An antibody Fv against an archaeal AsnC/Lrp protein

The target was a Thorarchaeota protein containing the ligand-binding domain of the AsnC/Lrp transcription regulators. The site was mostly helical, bordered by loops and a strand, and mixed charged side chains with small hydrophobic patches.

Target sequence: MIVVKIFLTIKVEPNYTDTVLSQLRSFKEVSQTCLVDRGCYDIIAIIDVESFEDYRVFSVDTLAKLSHLEDYTSFITLGV

Starting Fv: VH: QVQLQQSGAELSKPGASVKMSCKASGYTFTNYYMHWIKQRPGQGLEWIGYIYPKFDKTEYNQNFKDKATLTADKSSSTAYMELSSLTSEDSAVYYCARLTNRSNYWGQGTTLTVSS VL: DIQLTQSPSSLAVSAGDNVTMSCKSSQSVFDSKVFLNLLAWYQQKPGQSPKLLIYWASSRASGVPDRFTGSGSGTDFTLTISRVQVEDLAIYYCHQYYKGDTFGGGTKLEIK

Structure prediction before any mutation:
Amino acid sequence: MIVVKIFLTIKVEPNYTDTVLSQLRSFKEVSQTCLVDRGCYDIIAIIDVESFEDYRVFSVDTLAKLSHLEDYTSFITLGV
Amino acid sequence: QVQLQQSGAELSKPGASVKMSCKASGYTFTNYYMHWIKQRPGQGLEWIGYIYPKFDKTEYNQNFKDKATLTADKSSSTAYMELSSLTSEDSAVYYCARLTNRSNYWGQGTTLTVSS
Amino acid sequence: DIQLTQSPSSLAVSAGDNVTMSCKSSQSVFDSKVFLNLLAWYQQKPGQSPKLLIYWASSRASGVPDRFTGSGSGTDFTLTISRVQVEDLAIYYCHQYYKGDTFGGGTKLEIK
């Protein structure tokens, strides 16, 4: 069984961080979230999927259409 | 075995409203966007909008913001579209569709005829 | 508000011919977050609902014959049908789903 982990850095509209965090936590693909106290982004999320193609589907069908997300950037882990 | 079953043909008068349905089966209804598309006789496809049932989030084509209202009933796995202030321009086939990256599924269409 | 322009509006060919049709977008439909062009091609046969042929500009949907090929990137996209068959009589639509949703005006394919 292969699990691909994608790290997301997420920038959220002001005052909507708790809303976006709650929405992210409702998806089974999202295994971890944390708030970022300092930096260029507001939330770090970990996405667990069986393939990078499954991440692409999740990103386009779900993440890109969430309200109050200003932007996000993905990082593919090296599997260590 | 994903299926989208739309309600039957509608005959309406100008100025009235109509509400049509799209019953989904074979998948988790709340996890996918439901799109609505208009096709007038002999014309192309025109996107109306979508609803995301998990959060009741809607988005509309600008041309349909004052015409269409999209809702969903999560307990019955059914999406609805209401069209208001009907005119002859609203006579068309209306499709519901689950449009995703790798697959999509279309209902059979609901024909609306608006006549006096 | 991304516009899609399809060309030609119609064409007629003989069975066995290869055909090519174009879809041009007013803005790029490339999503750099996933490195995909979010453009699809549909086939609508007379009296039927549309059917997905191609997603991500070049990937064939399940059950779609190898003779249907999608290509292109950014703003310029092409659907090619090799060895056209009589059952390919249809209107073909492109659809972008990068920002909002837009359908092209369609290309009608007739078989002589």

All structures and effects on binding described here came from a prediction model, and none from an experiment. Numbering runs sequentially along each chain, with antibody residues marked heavy or light and unmarked residues belonging to the target. Each design was built on the best one so far, called the reference, and compared with it.

The first design, heavy Y50Q + light Y97V, replaced tyrosines that lay against K65 and V60, respectively. According to the prediction, it held the target less well. The Fv could not be placed reliably, so the contacts offered no explanation, and the starting design remained the reference.

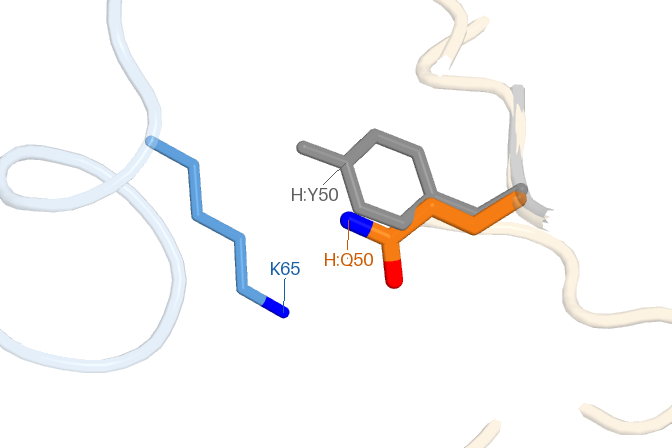
Heavy Y50Q overlaid on the earlier pose near K65, with the old side chain gray, the new one orange and the target blue. Throughout, dashed lines are the polar contacts of just the one model drawn; the text counts only contacts that most of the models share.

Heavy R102W + light Y55S changed an arginine that paired with D54 and rested on V57, and a framework tyrosine that grazed E53. The modeled complex was strongly destabilized. No dependable pose emerged, but an indole would plausibly be a poor substitute for a cation beside two acids.

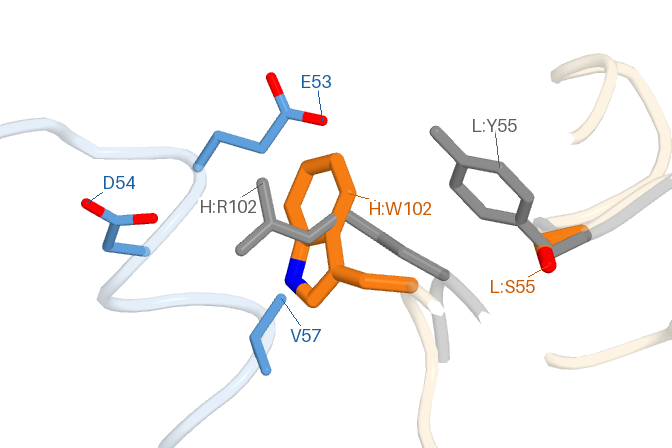
Heavy R102W + light Y55S overlaid on the earlier pose, with E53, D54 and V57.

Heavy Y33L + heavy Y50D replaced two tyrosines that both leaned on K65. The computed outcome was strongly positive for binding, and this became the reference. Heavy L33 kept the contact with K65, heavy D50 made no lasting contact, and heavy K57 settled against S67. Smaller side chains may have relieved crowding around K65, although neither replacement was tested alone.

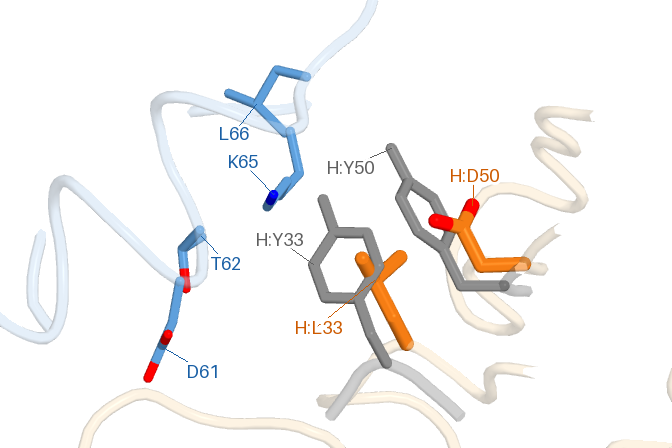
Heavy Y33L + heavy Y50D, with D61, T62, K65 and L66.

In heavy K54E + heavy T100R, the lysine had hydrogen-bonded to the S26 backbone and lain against F27, while the threonine had only brushed D61. The variant lost much of its predicted affinity and had no reliable pose. Glutamate cannot donate the lysine's hydrogen bond, and the arginine may also have been too large.

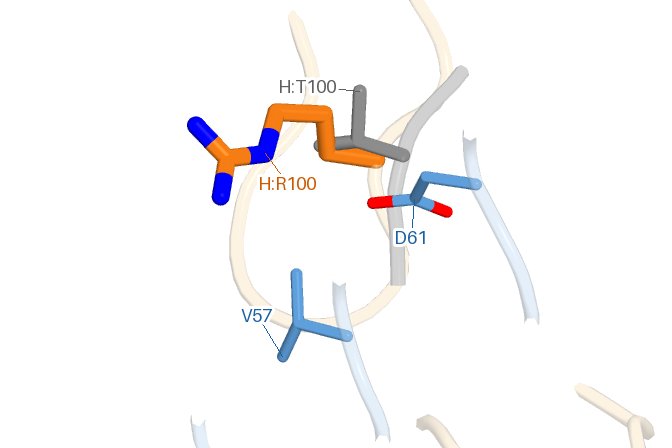
Heavy T100R overlaid on the earlier pose, with V57 and D61.

Heavy N101D + light K33H altered an asparagine that touched V60 and hydrogen-bonded to D61 and the V57 backbone, and a lysine that paired with D71 and touched Y72. By the prediction, the Fv held the target about equally well, and the reference stayed. Light H33 remained against Y72 and hydrogen-bonded to its backbone and to D71, while heavy D101 put a like charge beside D61. A gain and a penalty may have cancelled.

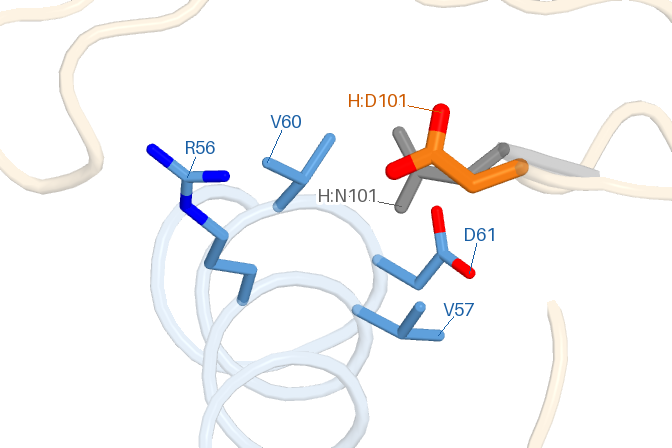
Heavy N101D, with R56, V57, V60 and D61.

Heavy K54E + light L38V reversed the charge beside S26 and F27 and shortened a leucine that touched V60. When it was modeled, the complex was greatly destabilized, with no trustworthy pose. The replacement shared with the earlier heavy K54E design pointed toward loss of the lysine, though both partner replacements could have contributed.

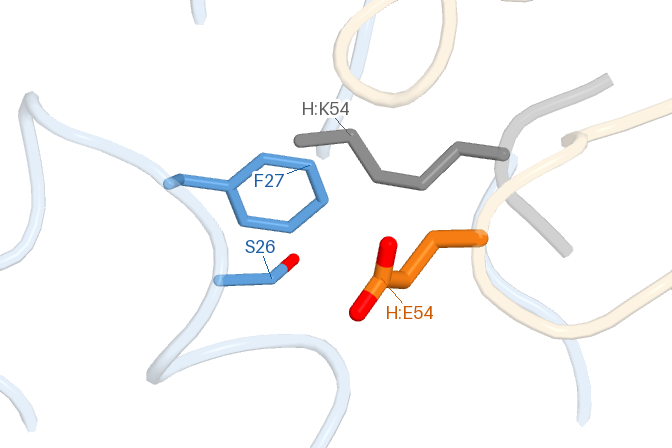
Heavy K54E, with S26 and F27.

Heavy R102K + light Y97I changed the arginine at D54 and V57 and the tyrosine at V60. The computed outcome was flat for binding, and neither was kept. Heavy K102 still covered V57 but paired with E53, and light I97 only skimmed K65. At R56, light F35 gained a backbone hydrogen bond while light W56 lost contact. The acidic patch seemed to accept either cation.

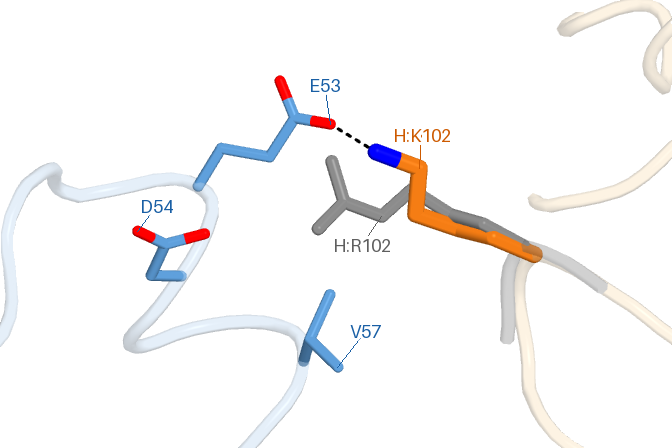
Heavy R102K, with E53, D54 and V57.

Heavy F55Q + heavy K57D replaced a ring nestled among Q23, F27 and L66 and a lysine that hydrogen-bonded to the K65 backbone and touched S67. Predicted affinity fell sharply. The pose was uncertain, but giving up both a hydrophobic ring and a hydrogen-bond donor was a likely cause.

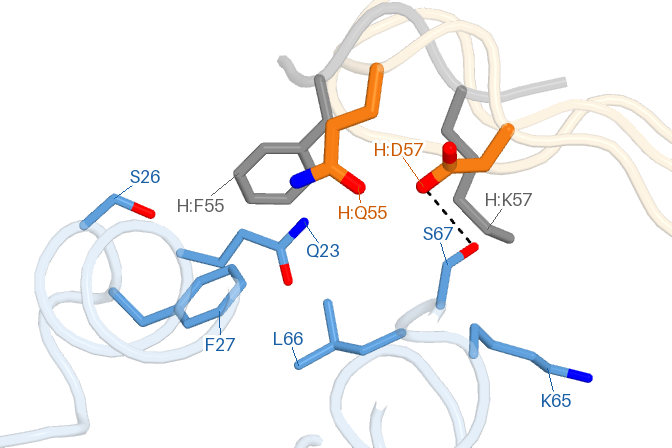
Heavy F55Q + heavy K57D, with Q23, S26, F27, K65, L66 and S67.

Heavy Y52F + light K33H changed a tyrosine lying on K65 and the lysine at D71 and Y72. According to the prediction, the Fv held the target better, and this became the reference. Heavy F52 reached F27 as well as K65, and light H33 again hydrogen-bonded to D71 and the Y72 backbone. Losing the hydroxyl probably suited the nonpolar surface at F27, but the histidine may have shared in the gain.

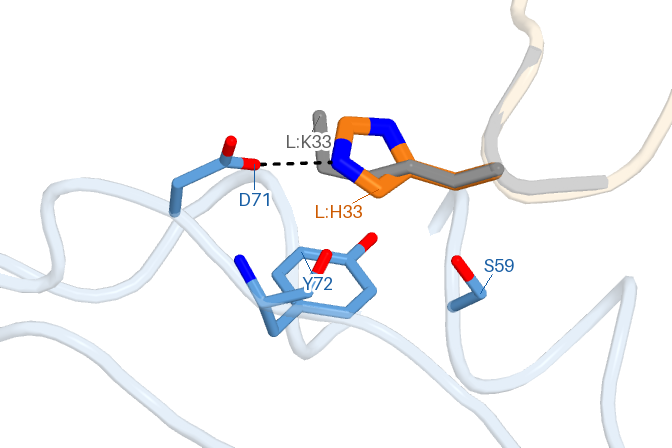
Light K33H, with S59, D71 and Y72.

Heavy F55G + light V34E removed the ring at Q23, F27 and L66 and replaced a valine touching R56 and V60. The modeled complex was severely destabilized. Light E34 kept the valine's contacts and added a hydrogen bond to S59, but heavy G55 held nothing, and heavy F52 and heavy K57 lost their contacts with K65. The missing ring may have been supporting its whole loop.

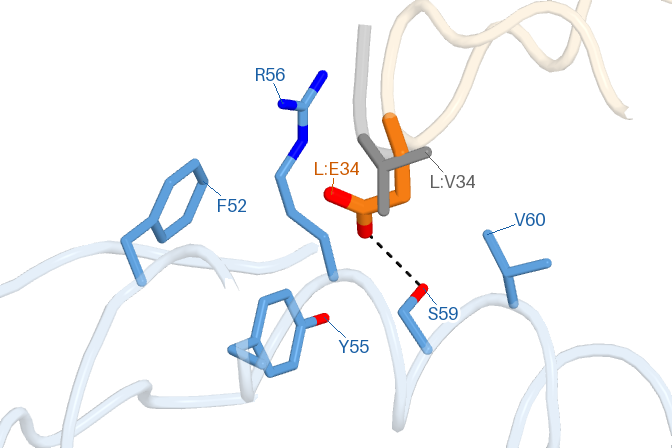
Light V34E, with target residues F52, Y55, R56, S59 and V60.

Heavy K57I + light Y97M replaced the donor to the K65 backbone and the tyrosine on V60. Against the reference, the computed outcome was negative for binding. Heavy I57 lay along L66 and S67, light M97 scarcely reached K65, and heavy K54 no longer rested on S26 and F27. Nonpolar contact apparently did not repay what was lost.

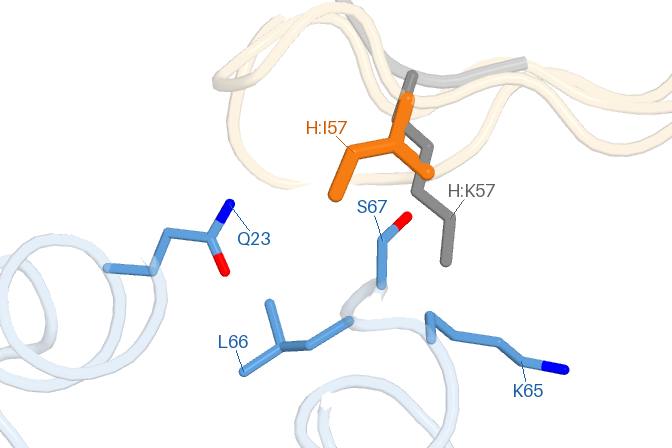
Heavy K57I, with Q23, K65, L66 and S67.

Heavy F55Y + heavy K57R added a hydroxyl to the ring at Q23, F27 and L66 and enlarged the donor to the K65 backbone. The variant suffered a large loss of predicted affinity. Heavy R57 kept that bond and added one to S67. Heavy Y55 hydrogen-bonded to the Q23 backbone but left F27 and L66, and heavy K54 lost its bond to S26. Satisfying the hydroxyl may have drawn the ring off its hydrophobic seat.

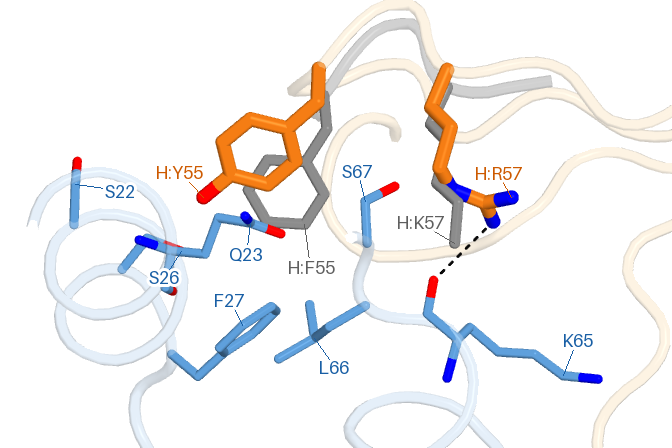
Heavy F55Y + heavy K57R, with Q23, S26, F27, K65, L66 and S67.

Heavy F55Y + light Y97H combined the same ring replacement with a change to the tyrosine on V60. The prediction had it holding the target far less well, in no well-defined pose. This strengthened the suspicion against the added hydroxyl without isolating it.

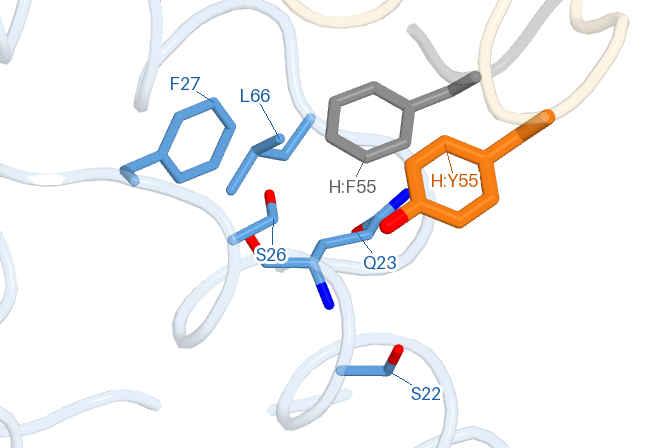
Heavy F55Y, with S22, Q23, S26, F27 and L66.

Heavy F52L + heavy T100S changed the ring spanning F27 and K65 and the threonine at the edge of D61. When it was modeled, the complex was markedly destabilized. Heavy S100 hydrogen-bonded to D61 and heavy R102 gained a salt bridge to E53, but heavy L52 found no stable partner. Leucine probably lacked the reach and flat surface of the ring.

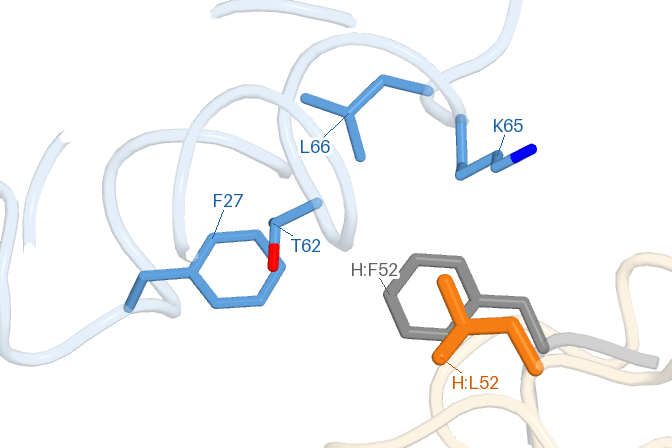
Heavy F52L, with F27, T62, K65 and L66.

Heavy D50Y + heavy N101S restored tyrosine where aspartate had no lasting contact, and shortened the asparagine at V57, V60 and D61. The computed outcome was positive for binding, and both were carried into a new reference. Heavy Y50 just grazed K65, while heavy S101 hydrogen-bonded to D61 through both backbone and side chain. A small neutral donor may have fitted that acid well, though the two effects could not be separated.

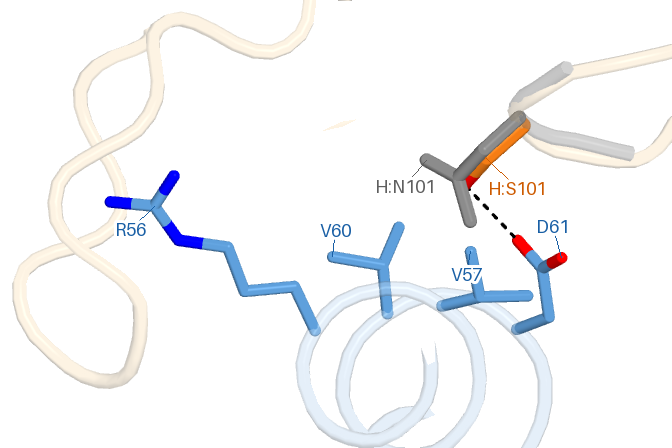
Heavy N101S, with R56, V57, V60 and D61.

Heavy L33A + heavy K57L altered two partners of K65, one resting against it and one bonded to its backbone. The variant lost predicted affinity. Heavy A33 still touched K65, heavy L57 met L66, and neighboring residues gained contacts. As with isoleucine at that position, the lost backbone hydrogen bond was a plausible cost.

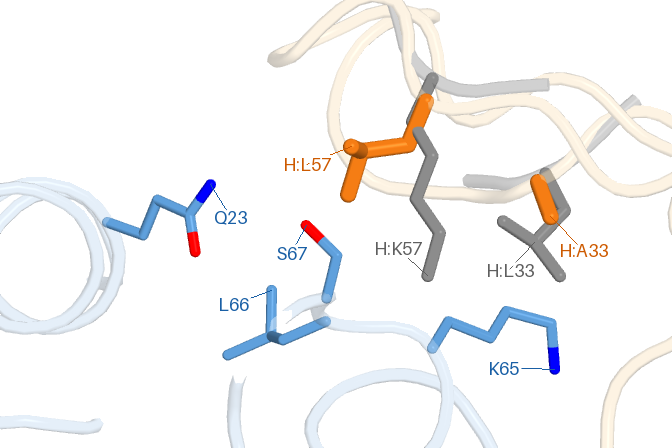
Heavy L33A + heavy K57L, with Q23, K65, L66 and S67.

Heavy R102Q + light F35G replaced the arginine on V57, by now paired with both E53 and D54, and a ring in glancing contact with R56. According to the prediction, the hold on the target was about the same, and the reference stayed. Heavy Q102 hydrogen-bonded to E53 and still covered V57, while light G35 made no persistent contact. The positive charge therefore seemed dispensable if a long polar side chain remained.

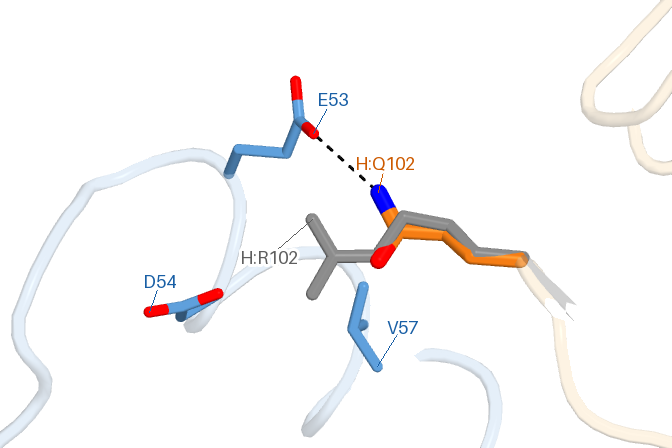
Heavy R102Q, with E53, D54 and V57.

Heavy Y50T + heavy F55W changed the tyrosine grazing K65 and the ring among Q23, F27 and L66. The modeled complex was strongly destabilized. Heavy W55 kept the same partners, heavy T50 had none, and heavy F52 came away from K65. The larger ring may have displaced the loop, but the contacts did not fully explain so large a loss.

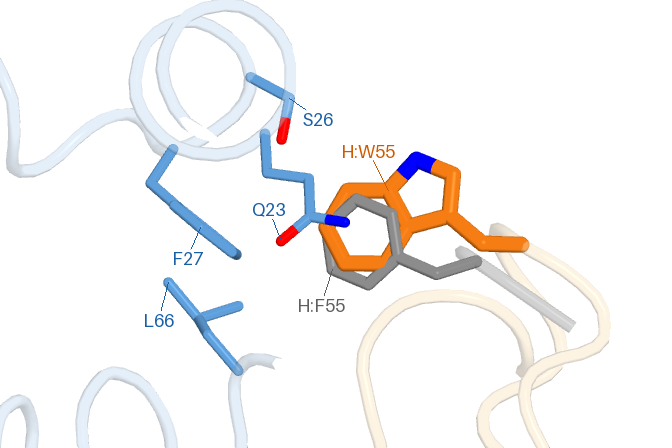
Heavy F55W, with Q23, S26, F27 and L66.

The best design overall was heavy Y33L + heavy Y52F + heavy N101S + light K33H, with heavy position 50 back at its original tyrosine. It was predicted to bind far better than the starting Fv, through a confidently modeled interface.

Its sequence: VH: QVQLQQSGAELSKPGASVKMSCKASGYTFTNYLMHWIKQRPGQGLEWIGYIFPKFDKTEYNQNFKDKATLTADKSSSTAYMELSSLTSEDSAVYYCARLTSRSNYWGQGTTLTVSS VL: DIQLTQSPSSLAVSAGDNVTMSCKSSQSVFDSHVFLNLLAWYQQKPGQSPKLLIYWASSRASGVPDRFTGSGSGTDFTLTISRVQVEDLAIYYCHQYYKGDTFGGGTKLEIK

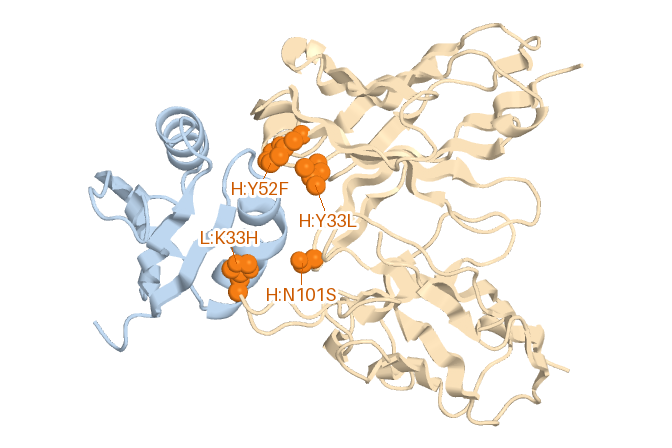
The final complex, with the target pale blue, the Fv pale orange and side chains that differ from the start as orange spheres.

Because replacements always came in pairs, preferences at single positions remained inferences. The predictions most clearly favored a particular heavy CDR2: phenylalanines at heavy 52 and 55 over the surface around F27, K65 and L66, and lysines at heavy 54 and 57 donating to the S26 and K65 backbones. They also favored designs with leucine at heavy 33 against K65, a small neutral donor at heavy 101 for D61, and histidine at light 33 for D71 and Y72. Heavy 102 accepted arginine, lysine or glutamine, each able to cover V57 and reach a nearby acid. Light V34, light L36, light L38, light W56 and light Y97 supplied aliphatic and aromatic cover around R56 and V60.

The predictions disfavored designs that removed, enlarged or added polarity to the heavy 55 ring, or that put leucine at heavy 52, an acid at heavy 54, an acidic or aliphatic residue at heavy 57, or tryptophan at heavy 102. Extra hydrogen bonds did not rescue predicted binding once either phenylalanine's contact with F27 was gone.